A nanobody against a bacterial carrier domain

The surface covered by this nanobody is a largely helical face of a bacterial carrier domain-containing protein, where methionines and branched hydrophobic residues lie among charged side chains. All structures and binding outcomes described here are computational predictions, not experimental measurements.

Target: MTEQEIFAVLRRHLLDVLPELDESRIQLDRSMKDLGANSIDRMDVVIGVQDELGVNVPTSAMKDVHDLRSLVVALQAHS

Starting nanobody: QVQLQESGGGLVQAGGSLRLSCAASGTDFSLNAFGWYRQAPGKERELVAGIFRRGRTKYADSVKGRFTISRDNAKNTVYLQMNSLKPEDTAVYYCAVEQFSDGSYYIEVKYWGQGTQVTVSS

In silico complex, binder last:
Amino acid sequence: MTEQEIFAVLRRHLLDVLPELDESRIQLDRSMKDLGANSIDRMDVVIGVQDELGVNVPTSAMKDVHDLRSLVVALQAHS
Amino acid sequence: QVQLQESGGGLVQAGGSLRLSCAASGTDFSLNAFGWYRQAPGKERELVAGIFRRGRTKYADSVKGRFTISRDNAKNTVYLQMNSLKPEDTAVYYCAVEQFSDGSYYIEVKYWGQGTQVTVSS
């Protein structure tokens, strides 16, 4: 899958978990924390995206995730 | 502070069924993810099943199709329905609260229950 396709999935999960989030704020250089996601919300998004994509990103690779771009890259690398 | 109390363990013949319950208090139950873990004598504790806030589930390969995790947010209770039990399912079963650690994307167990013994005889 392309980064754009993965980002589209991520955007949908973010809006589903945070329904008041302004879609225009969902940019690759933002973190989920910047967008108002607490640790429970982040878990719902990350687990939901991995399940939909059928991917498992190892814990070690998740250490490098700090924004939506790095999350998309990690998801793509393990797809 | 979170308190987890398991119940429903016991002795059962192979091929039988048990339903484990985990009552949770001291937290907003509907916001948490939960897991069932087990530990057989001399072995490491292993994940059996997990259930996330929105109801998505995960299972260890060894129990898939036989065990079902569920949650009842109204009763603050997580269940593990165990069917077609085998002697190798014998273990202490633990309920757990799972969370991402602060600022990270790791799932870790935040709170453990006391455990309930399940013994499956041949």

Residues are numbered sequentially along each chain, not by an antibody scheme. Every change is made in the binder, and each step is compared with the reference, the best design so far. At the outset, the binder's CDR2 loop lays Phe52 against target Met43 and Ile47 and offers three arginines to nearby aspartates. From CDR3, Phe100, Tyr105 and Tyr106 cover the adjoining surface.

The first step combines Leu31Glu, Asp102Glu, Gly103Asp and Tyr106Glu, and leaves the modelled interface essentially unchanged. The new acids at 102 and 103 form salt bridges with target Lys33, while Glu106 rests on target Thr59 and Lys63 as the tyrosine did. The added charge pairs bring no net benefit, and the starting design remains the reference.

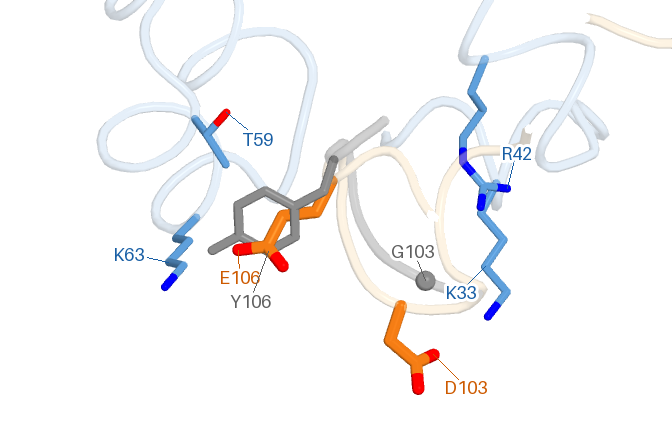
Tyr106Glu and Gly103Asp near target Lys33, Arg42, Thr59 and Lys63, with old side chains gray, new ones orange and target residues blue. These views use one predicted model apiece and draw its polar contacts as dashes; the text goes by what most predictions agree on, which may be fewer bonds.

With Arg53Glu and Arg56Asn, the nanobody is predicted to bind more weakly, and no reliable pose emerges. Arg53 had paired with target Asp41 and Asp44, and Arg56 with target Asp51. An acid facing those first aspartates would plausibly be repelled.

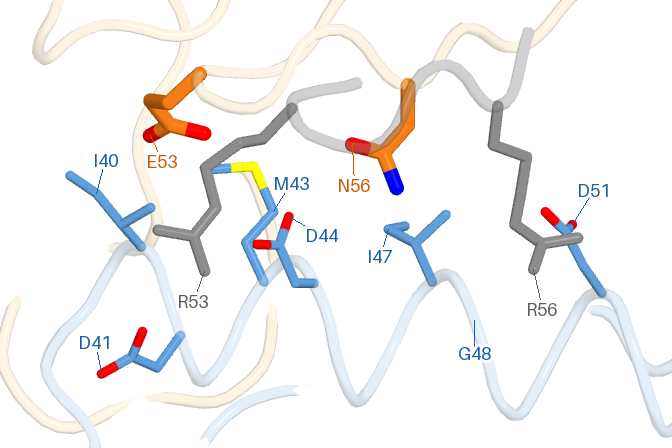
Arg53Glu and Arg56Asn beside target Ile40, Asp41, Asp44 and Asp51.

Phe52His together with Tyr105Gly is computed to be unfavorable, leaving the binder's placement uncertain. Glycine removes a ring that lay against target Met32, Arg42, Val46, Met62 and Val65, while histidine brings polarity to target Met43 and Ile47. Either could contribute.

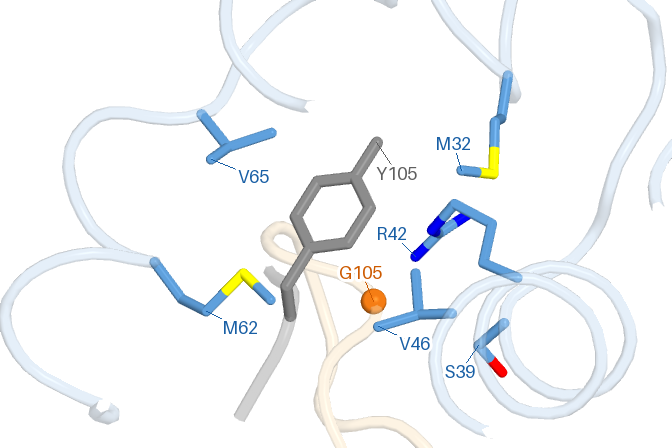
Tyr105Gly, laid onto the earlier pose, near target Met32, Arg42, Val46, Met62 and Val65.

The modelled interface deteriorates with Ala33Ile and Arg53Tyr, again without a dependable pose. Tyrosine cannot replace the salt bridges of Arg53, and isoleucine adds bulk where alanine only grazed target Met43.

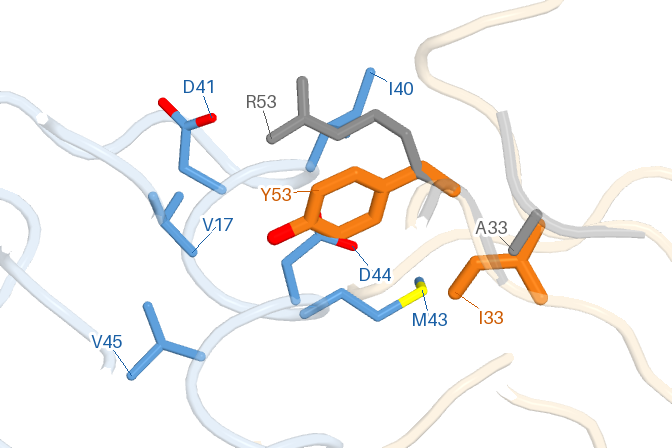
Arg53Tyr and Ala33Ile, laid onto the earlier pose, near target Ile40, Asp41, Met43 and Asp44.

Next come Phe52Thr and Ser104Gln, and the modelled interface improves. Threonine keeps the packing on target Met43 and Ile47 and adds a hydrogen bond to target Asp44, so a small side chain with both methyl and hydroxyl seems suited to this boundary between oily and acidic surface. Gln104 gains a backbone hydrogen bond with target Arg42, although Arg56 loses its salt bridge to target Asp51. This design becomes the reference.

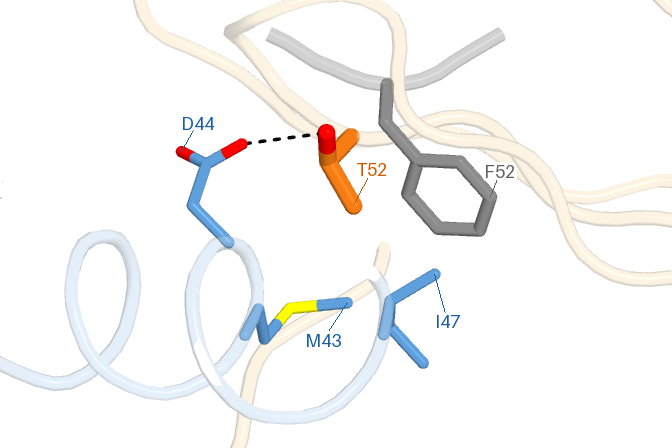
Phe52Thr against target Met43, Asp44 and Ile47.

Arg54Ala with Glu98Arg is predicted to bind much more weakly, and its pose is unresolved. Alanine gives up a salt bridge to target Asp16 and offers little to pack against target Asp44. Position 98, in CDR3, meanwhile brings a long, charged side chain toward the nonpolar target Met43.

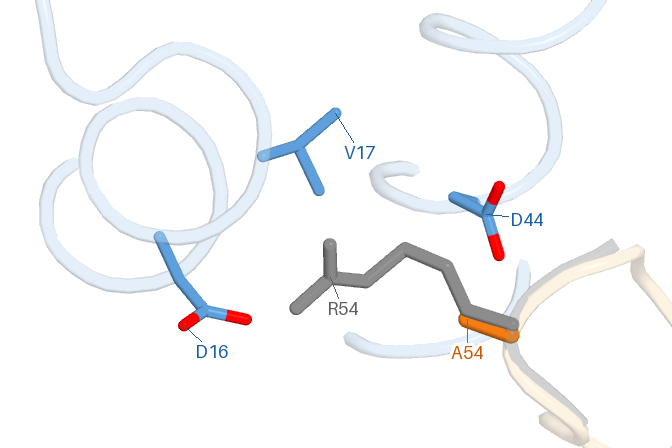
Arg54Ala, laid onto the earlier pose, near target Asp16, Val17 and Asp44.

The combination of Arg56Gly, Thr57Asp, Phe100Leu and Tyr105Phe is computed to be strongly unfavorable, with no trustworthy pose. It removes the Arg56 salt bridge to target Asp16, puts an acid near target Asp51, shrinks the side chain covering target Arg42, Met43 and Val46, and deletes the hydroxyl from Tyr105, which hydrogen-bonded to the backbone of target Met32. These effects cannot be separated.

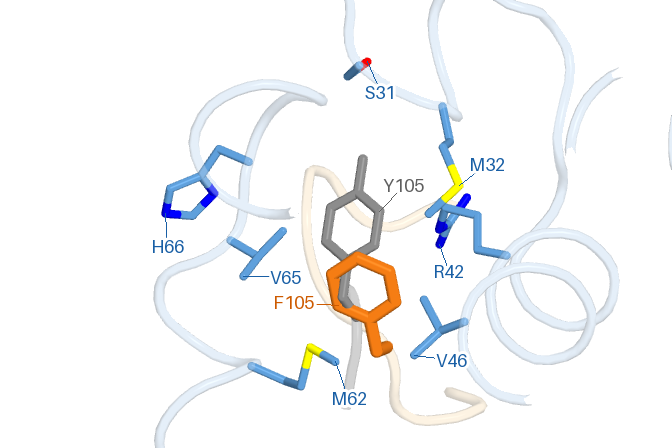
Tyr105Phe among target Met32, Arg42, Val65 and His66.

When Arg54Thr is paired with Tyr105Ile, the modelled interface deteriorates sharply and the docking becomes uncertain. Both replacements are shorter and branch next to the backbone, so they may fail to reach as Arg54 did toward target Asp16 and Asp44, and Tyr105 toward target Met32.

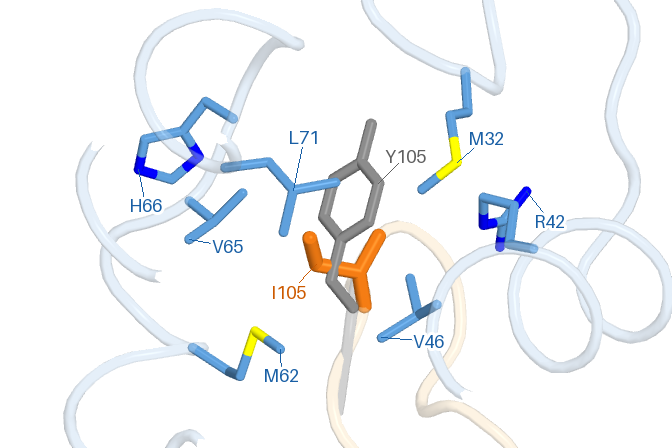
Tyr105Ile near target Met32, Arg42, Val65 and His66.

Thr52Phe, a reversion, together with Lys110Ala is computed to be unfavorable. Phenylalanine packs on target Met43 and Ile47 but lacks the hydrogen bond to target Asp44, and Arg54 loses its bonds to target Asp16 and Asp44. Since position 110 has no lasting contact in either form, position 52 is the likelier cause.

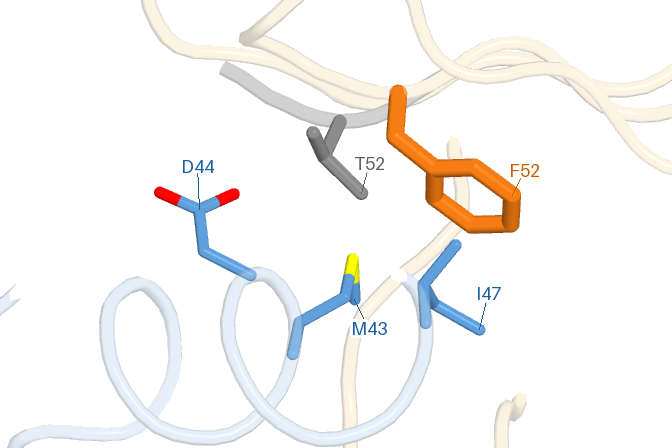
Thr52Phe beside target Met43, Asp44 and Ile47.

With Glu98Ile alone, the nanobody is predicted to bind much more tightly. Glutamate only brushed target Met43, whereas isoleucine packs against it, and binder Asp61 gains a hydrogen bond to target Asn56. The likely explanation is that a compact hydrocarbon covers the methionine without the cost of shielding a charge from water. This is the new reference.

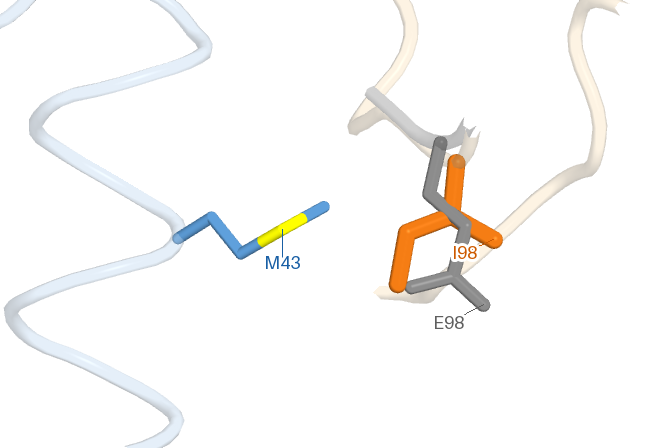
Glu98Ile next to target Met43.

A step comprising Arg54Leu, Ser101Lys, Tyr105Leu and Tyr106Lys is computed to be roughly neutral and is not kept. Leu54 preserves the arginine's contacts with target Val17 and Asp44, suggesting that reach matters more than charge there. Leu105 packs on target Met32, Val46, Met62 and Val65 without the tyrosine's hydrogen bond. Lys101 loses a backbone bond with target Arg42, and Lys106 retains only target Thr59.

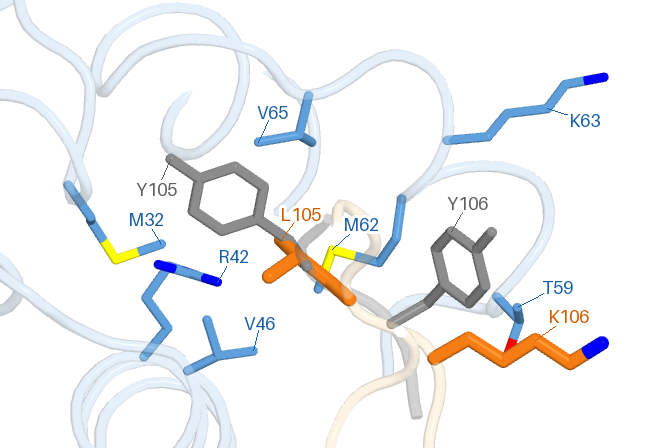
Tyr105Leu and Tyr106Lys near target Met32, Val46, Thr59, Met62 and Val65.

Under Ile98Arg and Tyr106Phe, the modelled interface deteriorates markedly. Arginine hardly meets target Met43, and phenylalanine keeps target Lys63 but lets go of Thr59 and Met62. Because position 106 accepted greater changes in neutral steps, suspicion falls mainly on Arg98.

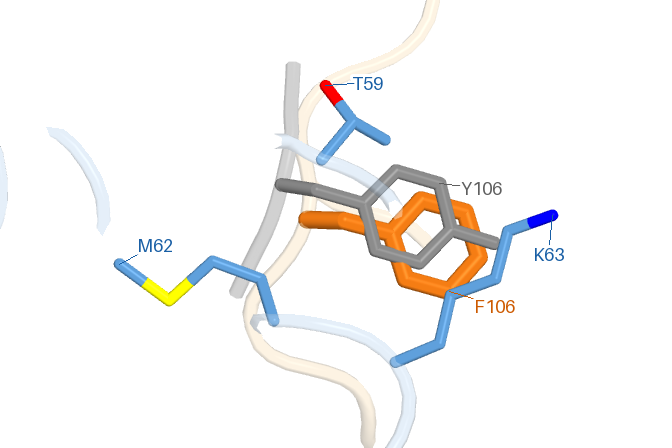
Tyr106Phe beside target Thr59, Met62 and Lys63.

Lys58Ser and Ile98Tyr are predicted to weaken binding greatly, and no convincing pose is found. Lys58 had only slight contact around target Gln50 and Asn56. The tyrosine may be too bulky for the space beside target Met43, though it is not tested alone.

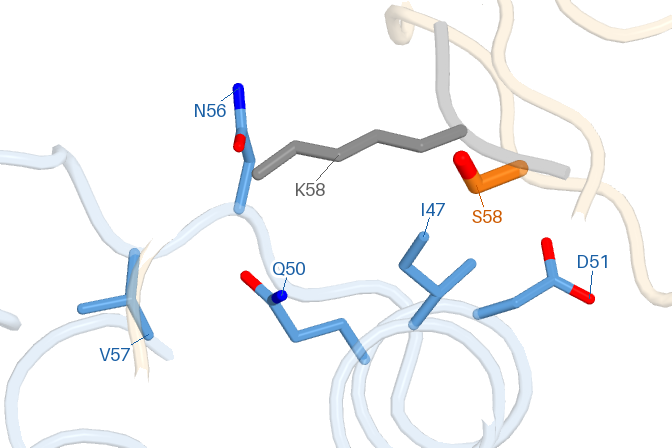
Lys58Ser near target Ile47, Gln50, Asn56 and Val57.

Leu31Ser, Arg53Ile, Thr57Asp and Gln104Tyr are together computed to be highly unfavorable. Ile53 still packs on target Ile40 but loses the salt bridge to target Asp41, which Arg54 takes up without rescuing the design. Tyr104 forfeits the backbone bond with target Arg42, Asp57 sits near the like-charged target Asp51, and Ser31 leaves the interface.

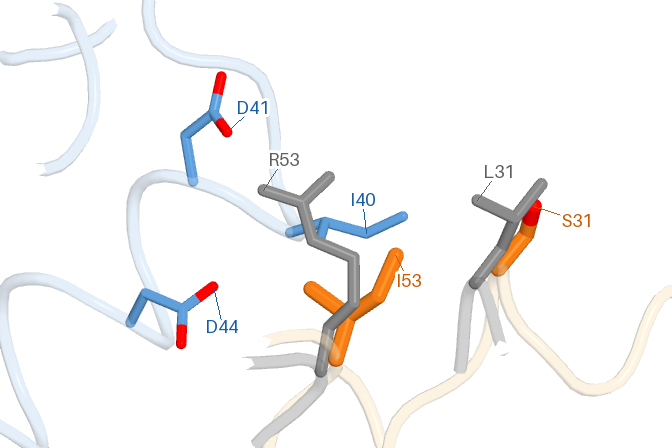
Arg53Ile and Leu31Ser near target Ile40, Asp41 and Asp44.

The modelled interface improves with Leu31Glu, Asn32Ser, Gln99Glu and Gly103Asp, which are all carried forward. Asp103 packs against target Lys33 and takes over the salt bridge from binder Asp102, while the other new residues only skim target Ser39, Ile40 or Met43. Binder Lys58 also gains a hydrogen bond to target Asn56. Glu31 and Asp103 appeared in the neutral first step, so their value may depend on context.

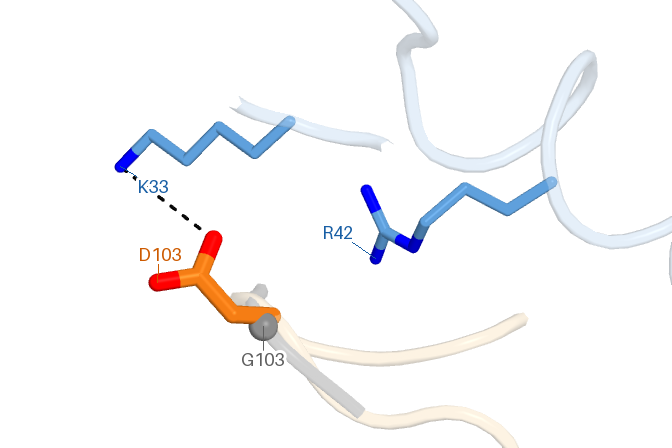
Gly103Asp beside target Lys33 and Arg42.

With the single change Ile98Met, the nanobody is predicted to bind more weakly. Methionine still packs on target Met43, but the bond from Lys58 to target Asn56 disappears. Hydrophobicity alone seems insufficient, and the stiffer, branched isoleucine may fit better.

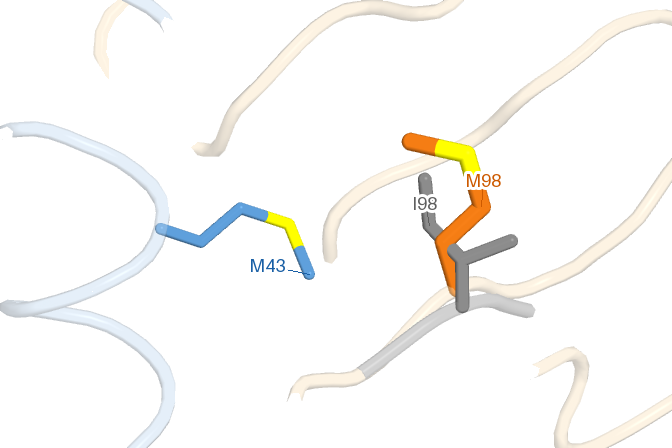
Ile98Met against target Met43.

Phe100Leu with Tyr105Ile is computed to be very unfavorable, and the binder has no well-defined position. Both rings had lain against target Arg42 and Val46, and Tyr105 had also bonded to the backbone of target Met32. Two smaller side chains probably leave this shared patch poorly filled.

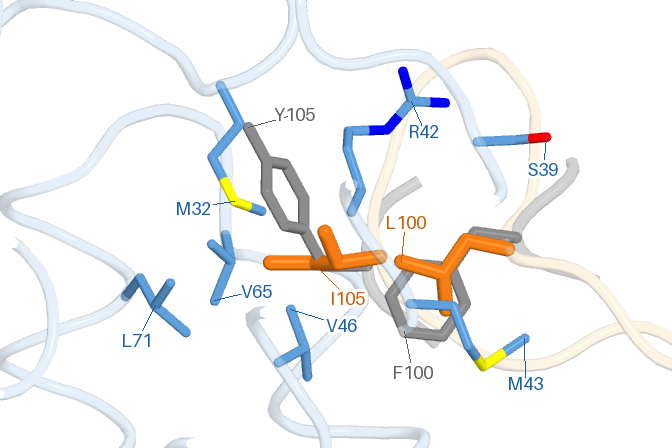
Tyr105Ile and Phe100Leu near target Met32, Arg42, Met43 and Val46.

For Arg56Gly and Ser101Pro, the prediction is tighter binding, and the pair enters the reference. Arg56, by now without a salt bridge, gives up its packing on target Ile47 and Gly48. Binder Thr57 then hydrogen-bonds to target Asp51, and Phe100 reaches target Ile47. Proline, like serine, only grazes target Arg42 but may stiffen CDR3. The earlier loss involving Gly56 came with different accompanying changes, and at a stage when Arg56 still paired with target Asp16.

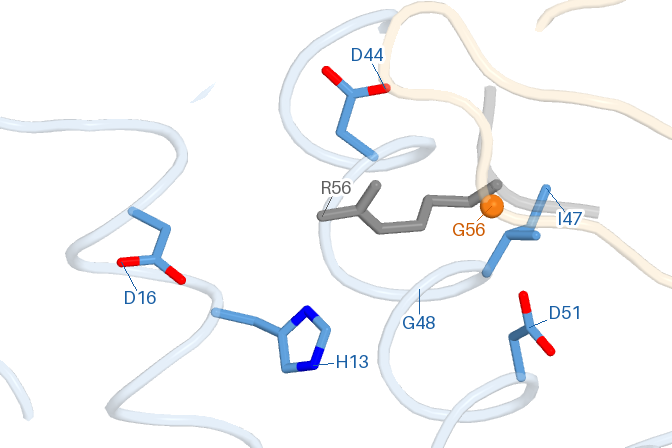
Arg56Gly near target Ile47, Gly48 and Asp51.

With Pro101Trp and Tyr105Ser, the modelled interface deteriorates severely. Serine touches only target Met62, abandoning the tyrosine's hydrogen bond and broad packing, and tryptophan adds no substantial contact. Phe100 and Gln104 also lose their backbone bonds with target Arg42, suggesting that the loop is unseated.

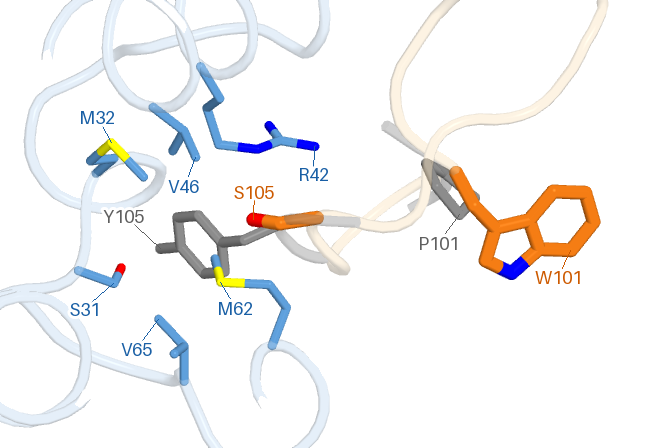
Tyr105Ser and Pro101Trp near target Met32, Arg42, Val46 and Met62.

The best design overall carries Leu31Glu, Asn32Ser, Phe52Thr, Arg56Gly, Glu98Ile, Gln99Glu, Ser101Pro, Gly103Asp and Ser104Gln. It has a confidently modelled interface and is predicted to bind much more tightly than the starting nanobody.

Final nanobody: QVQLQESGGGLVQAGGSLRLSCAASGTDFSESAFGWYRQAPGKERELVAGITRRGGTKYADSVKGRFTISRDNAKNTVYLQMNSLKPEDTAVYYCAVIEFPDDQYYIEVKYWGQGTQVTVSS

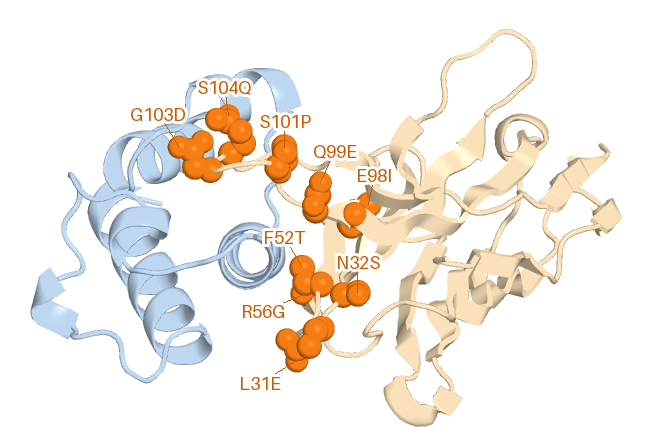
The final complex, with the target pale blue, the binder pale orange and side chains that differ from the start as orange spheres.

The predictions favor a binder that covers target Met43, Val46 and Ile47 with nonpolar groups and meets the neighboring aspartates with polar ones. The clearest preference is for isoleucine at binder position 98, over methionine and glutamate, and probably over arginine and tyrosine. Threonine at 52 and arginine at 53 suit target Asp44 and Asp41. Position 54 appears to need a side chain with reach, arginine or leucine, while 56 can do without one when Thr57 engages target Asp51.

In CDR3, the favored arrangement keeps Phe100 and Tyr105 against target Arg42 and Val46, with backbone hydrogen bonds holding the loop to that arginine. Leucine is the only replacement at 105 seen without an overall loss, whereas 106 is more permissive. Although the evidence comes mostly from combined changes, the predictions argue against losing the positive charge at 53, placing an acid at 57, putting charge or bulk at 98, and shrinking the side chains at 100 and 105 together.